Mutating a nanobody against Death on curing protein

The target is Death on curing protein from Pirellulales, possibly a single domain of it: MSLRHRLSSLAEQDVAQIVEYLAKANLDAALAFIDQLSERFRLLEAYPESGERYSDPQRGLRRTSLDNYVVIYQTLDDAILIVRVVHGARDLHELL

The starting nanobody is: EVQLVESGGGLVQAGGSLRLSCAASGSTSTNPIRRWYRQAPGKQRELVASIFDSFLIIYVDSVKGRFTISRDNAENTLYLQMNSLKPEDTAVYYCWDLDPDLGSKQYWGQGTQVTVSS

Backbone model:
Amino acid sequence: MSLRHRLSSLAEQDVAQIVEYLAKANLDAALAFIDQLSERFRLLEAYPESGERYSDPQRGLRRTSLDNYVVIYQTLDDAILIVRVVHGARDLHELL
Amino acid sequence: EVQLVESGGGLVQAGGSLRLSCAASGSTSTNPIRRWYRQAPGKQRELVASIFDSFLIIYVDSVKGRFTISRDNAENTLYLQMNSLKPEDTAVYYCWDLDPDLGSKQYWGQGTQVTVSS
């Protein structure tokens, strides 16, 4: 039984900001990012453990890379929760 | 096996409005990404609007403020409300769907003609 993805409100804001940034330079780049992100969410629904664990096992968080961005997620009983989508150069520990 | 059928096109005077619908049938369309494209005579097909889940909407600059994309997941239907229509909006309008379960296969409707007279 496959899980469905959900985005936290912070993850929704993250994605919207990335798309706005990309679209200012190139609409096609923004559309490609959305397509790739959707494909990655489907992959996480099918393979929830495909992402790398953090060193803090108490939170159950995982991450996976998409270009220069990192998708941070966790598996809930009924969903894959997308917690954040951030540029890979940021200190992920400070964001969580 | 996904079938997309557009409706609501027609002939309208400049300044008028039309509402396009795209009914999806076959496999359930819960796909997070749905779009409208258009193709004017002698031109390449172009994006009009894209909706991702329920939170992210993109419009091409030429339609911002005039067109509104929306979706009704219970009815498996995509909409495009077109207001303040201009002759430059004359095109065949296509709905578009991406099915990630079938290897990210793209589906296109047959198109509906919108003609805006001056």

The site combines a nonpolar helical surface (target Val15, Ala16, Val19, Leu31, Ile34, Phe41), nearby charges (Asp35, Glu39, Arg42) and a strand carrying His5 and Leu7. Numbering runs sequentially along each chain, not by an antibody scheme. All structures and effects here come from a prediction model, and real binding may differ. Each mutant is compared with the parent sequence, the best design so far, which is kept unless a replacement is stated.

Problem: What happens on changing serine 50 to proline and phenylalanine 52 to methionine, both in CDR2?

Solution: The modelled interface deteriorates sharply, and no reliable pose emerges. Binder Phe52 had rested against target Ile34 and Phe41, while Ser50 only grazed target Leu31. Proline may distort the backbone, but the two mutations cannot be separated.

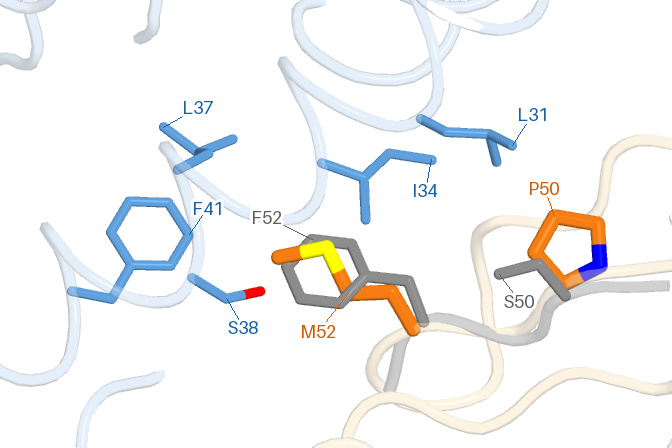
Phenylalanine 52 to methionine and serine 50 to proline near target Leu31, Ile34 and Phe41, with old side chains gray, new ones orange and target residues blue. The close-ups each come from a single predicted structure, whose polar contacts are dashed; the text goes by what most predictions agree on, which may be fewer bonds.

Problem: What follows from arginine 35 to asparagine in CDR1, with serine 50 to methionine?

Solution: The modelled interaction gets much weaker. Binder Arg35 loses its salt bridge to target Asp35 and its packing on target Leu31, probably because asparagine is short and neutral. Binder Met50 reaches target Ile34, but binder Leu56 loses that contact.

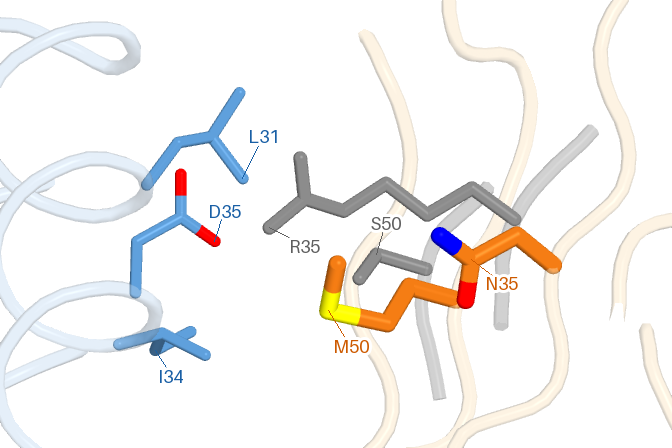
Arginine 35 to asparagine and serine 50 to methionine near target Leu31, Ile34 and Asp35.

Problem: Consider aspartate 53 to lysine and phenylalanine 55 to methionine in CDR2, with aspartate 101 to glycine and serine 104 to proline in CDR3. What changes?

Solution: The modelled interface holds level. Lys53 still hydrogen bonds to target His5, and greasy Met55 still covers target Leu7, Glu12 and Val15. The salt bridge from position 101 to target Arg42 goes, perhaps offset by new packing such as Pro104 on target Glu39.

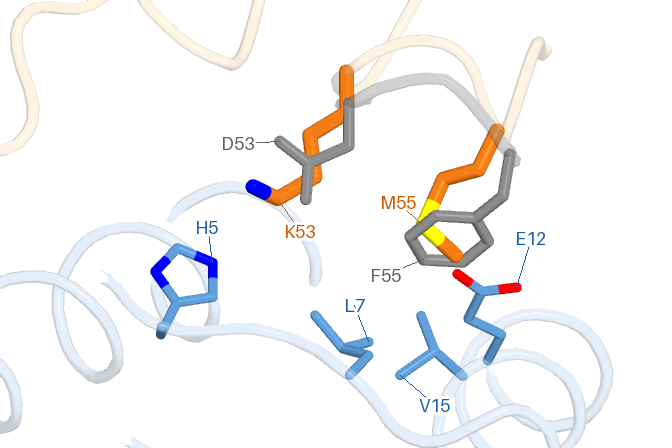
Phenylalanine 55 to methionine and aspartate 53 to lysine near target His5, Leu7, Glu12 and Val15.

Problem: What about threonine 30 to valine in CDR1, serine 50 to lysine, phenylalanine 55 to valine and serine 104 to leucine?

Solution: This mutant is far less likely to bind, by the model, which cannot place it with confidence. Valine may be too short for the patch Phe55 covered, and Lys50 may put a charge near target Leu31.

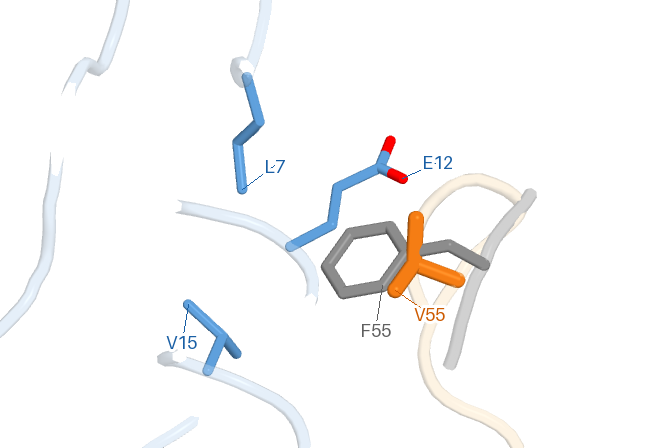
Phenylalanine 55 to valine, overlaid on the parent's pose, near target Leu7, Glu12 and Val15.

Problem: How does serine 29 to isoleucine in CDR1, with aspartate 53 to glutamate, fare?

Solution: The modelled interface improves, and this becomes the parent sequence. The contacts explain little: Ile29 makes no lasting contact here, Glu53 keeps the bond to target His5, and binder Pro100 adds packing on target Ser38.

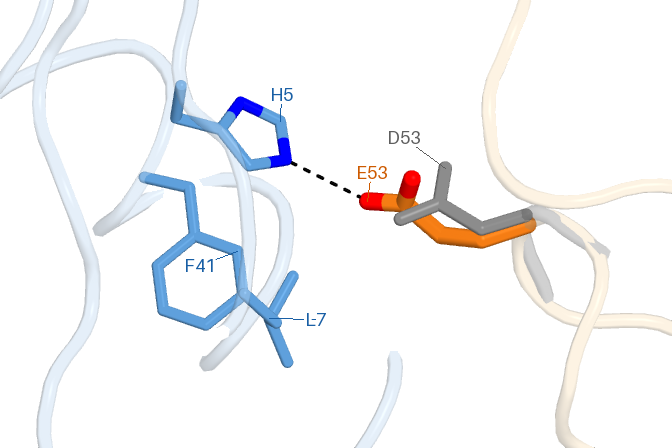
Aspartate 53 to glutamate near target His5, Leu7 and Phe41.

Problem: What comes of serine 54 to aspartate in CDR2 and glycine 103 to serine in CDR3?

Solution: The modelled interaction is essentially unchanged. Neither position holds the target before or after, and binder Pro100 leaves target Ser38 at no evident cost.

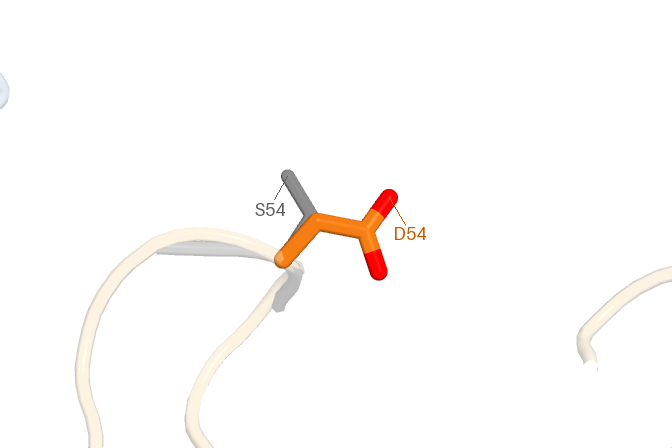
Serine 54 to aspartate, with no target residue near enough to draw.

Problem: Take threonine 30 to proline, proline 32 to leucine and isoleucine 33 to serine in CDR1, with proline 100 to glycine in CDR3. What results?

Solution: The modelled interaction gets stronger, and all four mutations enter the parent sequence. Where Pro32 only brushed target Ser38, Leu32 lies against target His5, Ser38, Phe41 and Arg42. Ser33 trades packing for a hydrogen bond to target Asp35, and the Pro30 backbone bonds to target Arg42. These gains apparently outweigh the lost contacts of binder positions 100 and 101.

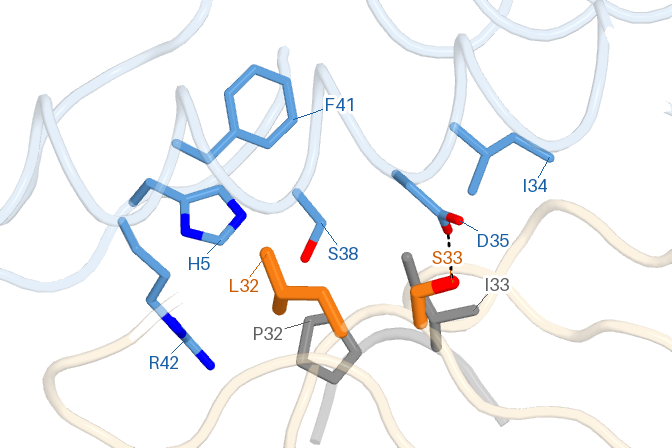
Isoleucine 33 to serine and proline 32 to leucine near target His5, Asp35, Ser38, Phe41 and Arg42.

Problem: What is the effect of serine 33 to tyrosine with isoleucine 58 to phenylalanine in CDR2?

Solution: The modelled interface deteriorates. Tyr33 still bonds to target Asp35 and adds packing, while Phe58 moves from target Val19 to Leu27, Leu31 and Ile34. The extra bulk may displace CDR1, since binder Pro30 loses its bond and Leu32 loses target His5 and Ser38.

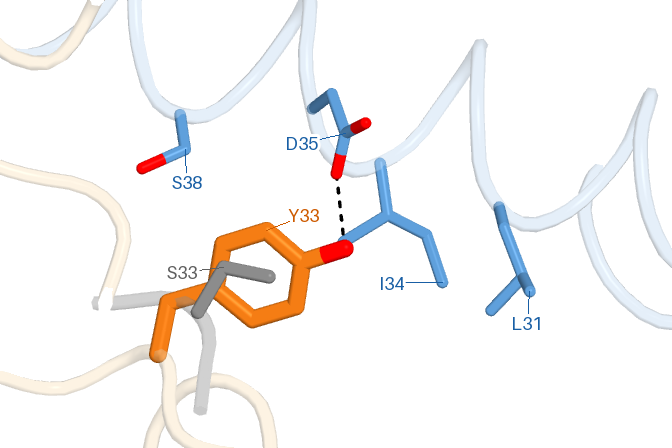
Serine 33 to tyrosine near target Leu31, Ile34, Asp35 and Ser38.

Problem: What if CDR2 takes leucine 56 to glutamine and isoleucine 58 to glutamine?

Solution: Binding becomes far less likely, by the model, and no dependable pose remains. Together these residues covered target Ala16, Val19 and Ile34, a nonpolar surface that probably suits amides poorly.

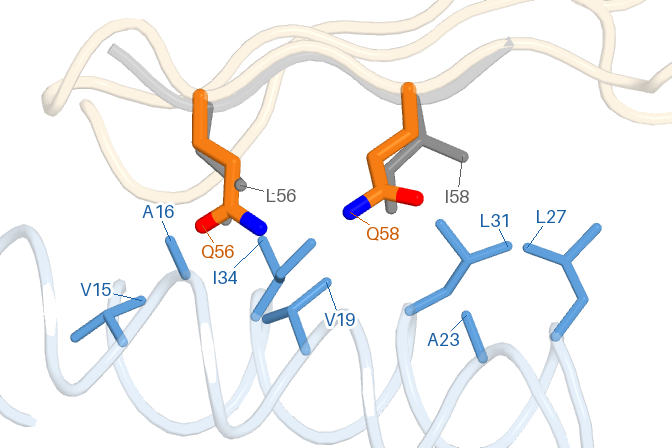
Leucine 56 and isoleucine 58 to glutamine, overlaid on the parent's pose, near target Ala16, Val19 and Ile34.

Problem: How do serine 33 to arginine and glutamate 53 to isoleucine play out?

Solution: The modelled interaction weakens greatly. Arg33 gains a salt bridge to target Asp35, but binder Arg35 loses its hold on target Leu31, possibly through crowding. Ile53 has no polar group to keep the bond to target His5.

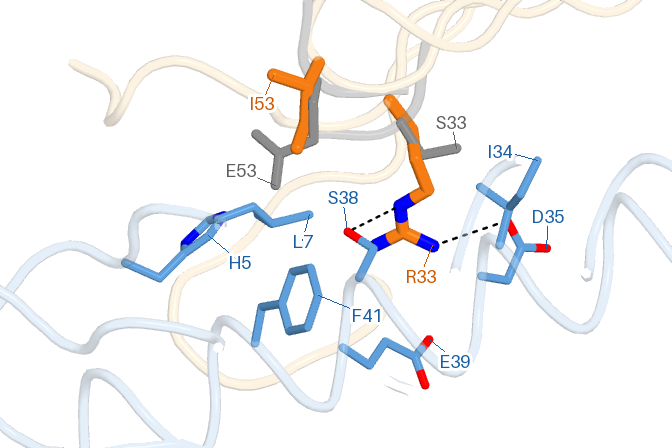
Serine 33 to arginine and glutamate 53 to isoleucine near target His5, Leu7, Asp35 and Ser38.

Problem: What follows leucine 32 to phenylalanine, phenylalanine 52 to isoleucine, glutamate 53 to glutamine and isoleucine 58 to phenylalanine?

Solution: The modelled interface deteriorates. Phe32 leaves target His5 and Arg42 and takes up the surface Phe52 covered, while Ile52 keeps only target Ile34. Gln53 retains its bond and Phe58 packs more widely, but binder Pro30 and Ser33 lose their hydrogen bonds, which may be the cost.

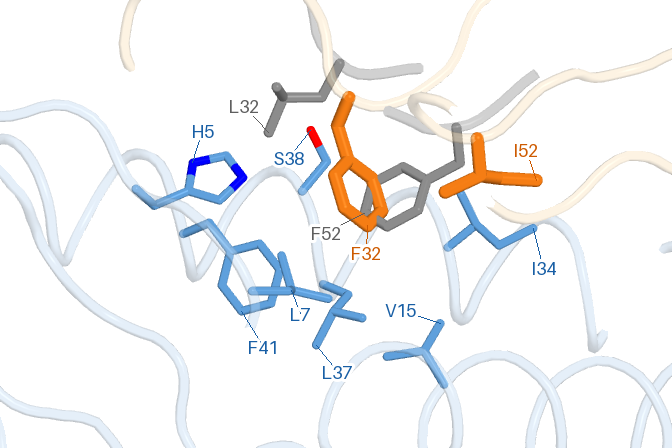
Leucine 32 to phenylalanine and phenylalanine 52 to isoleucine near target His5, Ile34, Leu37, Ser38 and Phe41.

Problem: What do arginine 35 to lysine and, in CDR3, leucine 98 to isoleucine do?

Solution: The modelled interaction gets much weaker. Lys35 keeps the salt bridge to target Asp35 but loses the packing and backbone hydrogen bond at target Leu31, suggesting that charge alone cannot replace arginine. Ile98 gains contacts with target Glu39 and Arg42, while binder Pro30 loses its bond to the latter.

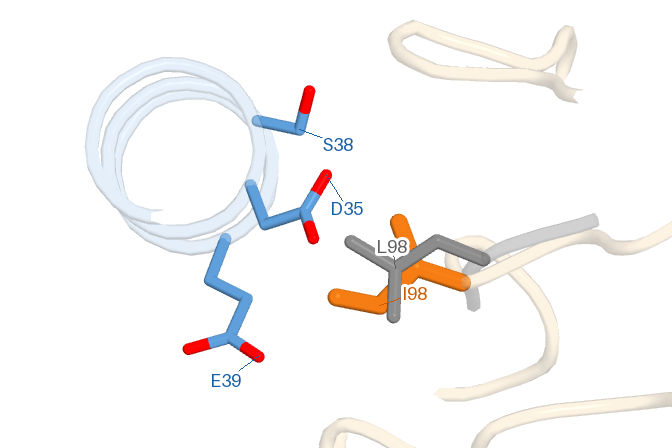
Leucine 98 to isoleucine near target Asp35, Ser38 and Glu39.

Problem: What about serine 33 to valine with phenylalanine 52 to leucine?

Solution: The mutant is about as likely to bind as its parent, by the model. Val33 swaps the bond to target Asp35 for packing on target Ile34, and Leu52 keeps only that same residue. Neither the hydrogen bond nor the aromatic ring seems essential.

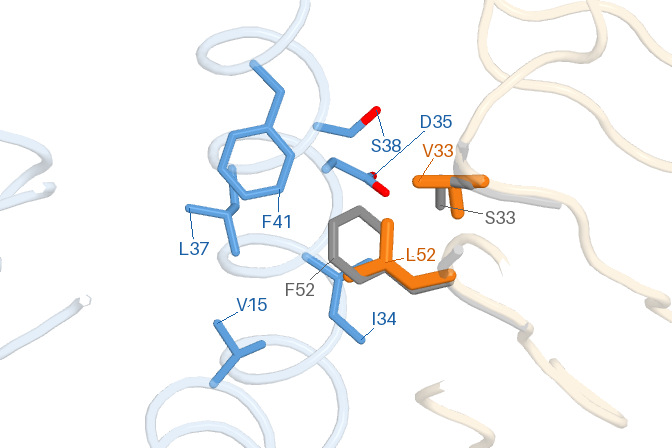
Phenylalanine 52 to leucine and serine 33 to valine near target Ile34, Asp35 and Phe41.

Problem: What results from asparagine 31 to arginine in CDR1, serine 33 to lysine, phenylalanine 55 to valine and leucine 56 to arginine?

Solution: The modelled interface deteriorates badly. Val55 loses target Leu7 and Val15, and charged Arg56 abandons the nonpolar patch around target Val19. Lys33 pairs with target Asp35, which apparently cannot compensate, and Arg31 holds nothing.

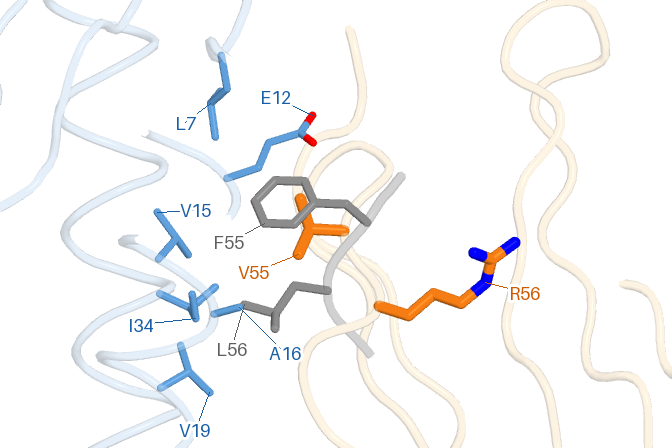
Phenylalanine 55 to valine and leucine 56 to arginine near target Leu7, Val15, Ala16, Val19 and Ile34.

Problem: How does a mutant with isoleucine 29 to methionine, proline 30 to tyrosine, leucine 56 to tyrosine and leucine 98 to asparagine compare?

Solution: It is much less likely to bind, by the model. Met29 loosens the packing that Ile29 makes in this parent on target Arg4 and Arg42, Tyr56 loses target Ile34, and Asn98 only skims target Asp35. Tyr30 keeps the backbone bond, so the scattered packing losses may be responsible.

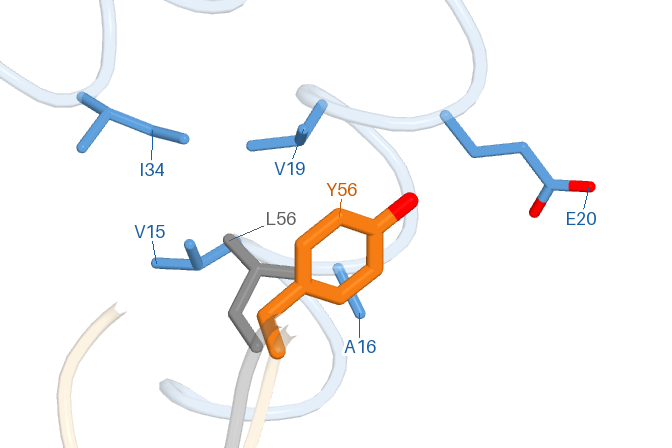
Leucine 56 to tyrosine near target Ala16, Val19 and Ile34.

Problem: What happens with asparagine 31 to alanine and serine 104 to arginine?

Solution: The modelled interaction gets stronger, and this becomes the parent sequence. Arg104 keeps the packing on target Glu39 and adds a salt bridge. That is the likelier cause, since position 31 only grazes target Arg42 either way.

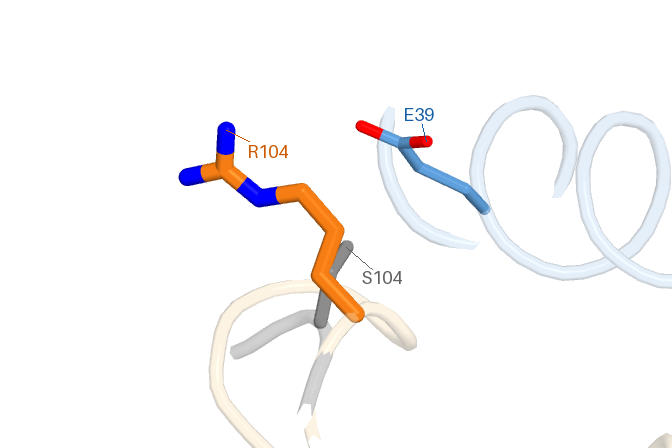
Serine 104 to arginine beside target Glu39.

Problem: What comes of glutamate 53 to tyrosine with glycine 103 to glutamine?

Solution: The modelled interface deteriorates. Tyr53 keeps the bond to target His5 and adds packing there and on target Leu7, while Gln103 loses faint contacts with target Glu39 and Arg42. The contacts do not clearly explain the decline.

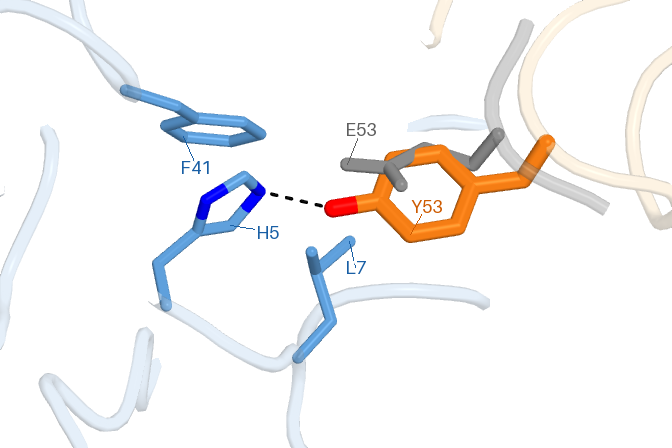
Glutamate 53 to tyrosine near target His5, Leu7 and Phe41.

Problem: What is the effect of alanine 31 to proline, phenylalanine 55 to tyrosine, glycine 103 to lysine and arginine 104 to serine?

Solution: The modelled interaction gets weaker. Tyr55 bonds to the backbone of target Glu12 but leaves target Leu7 and Val15, and Ser104 makes only a hydrogen bond to target Glu39 in place of the salt bridge. Either could matter, while Pro31 and Lys103 have little or no target contact.

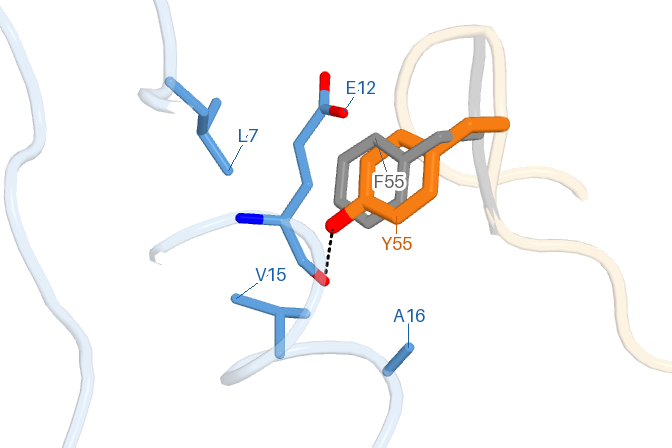
Phenylalanine 55 to tyrosine near target Leu7, Glu12, Val15 and Ala16.

The best design is the parent sequence that took on Ala31 and Arg104. It has a confidently predicted interface and is far more likely to bind than the start, by the model: EVQLVESGGGLVQAGGSLRLSCAASGSTIPALSRRWYRQAPGKQRELVASIFESFLIIYVDSVKGRFTISRDNAENTLYLQMNSLKPEDTAVYYCWDLDGDLGRKQYWGQGTQVTVSS

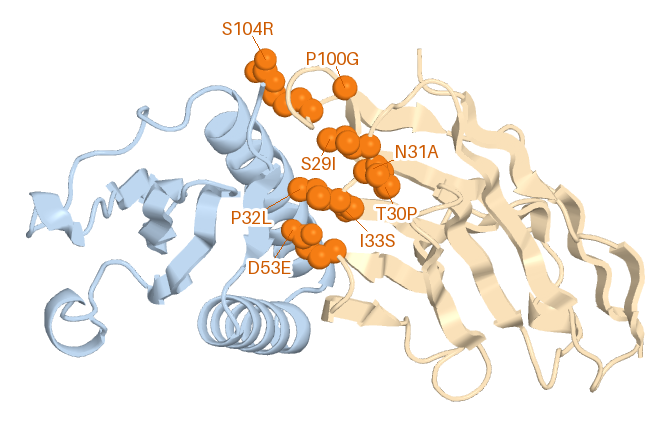
The final complex, with the target pale blue, the binder pale orange and side chains that differ from the start as orange spheres.

The predictions favor nonpolar CDR2 side chains over the target's greasy surface: phenylalanine or leucine at binder position 52, phenylalanine or methionine at 55, leucine at 56 and isoleucine at 58. In CDR1 they favor Leu32 against target Phe41 and Arg42, and a modest side chain such as serine or valine at 33. Binder Arg35 pairs with target Asp35 while gripping target Leu31, binder Arg104 pairs with target Glu39, and binder Glu53 hydrogen bonds to target His5.

Because the mutations came in groups, the cautions are inferences. The predictions disfavor replacing binder Arg35 or Ser50, long or aromatic residues at 33, valine at 55, and polar or charged residues at 56 and 58. Added contacts tend not to pay when existing ones are displaced.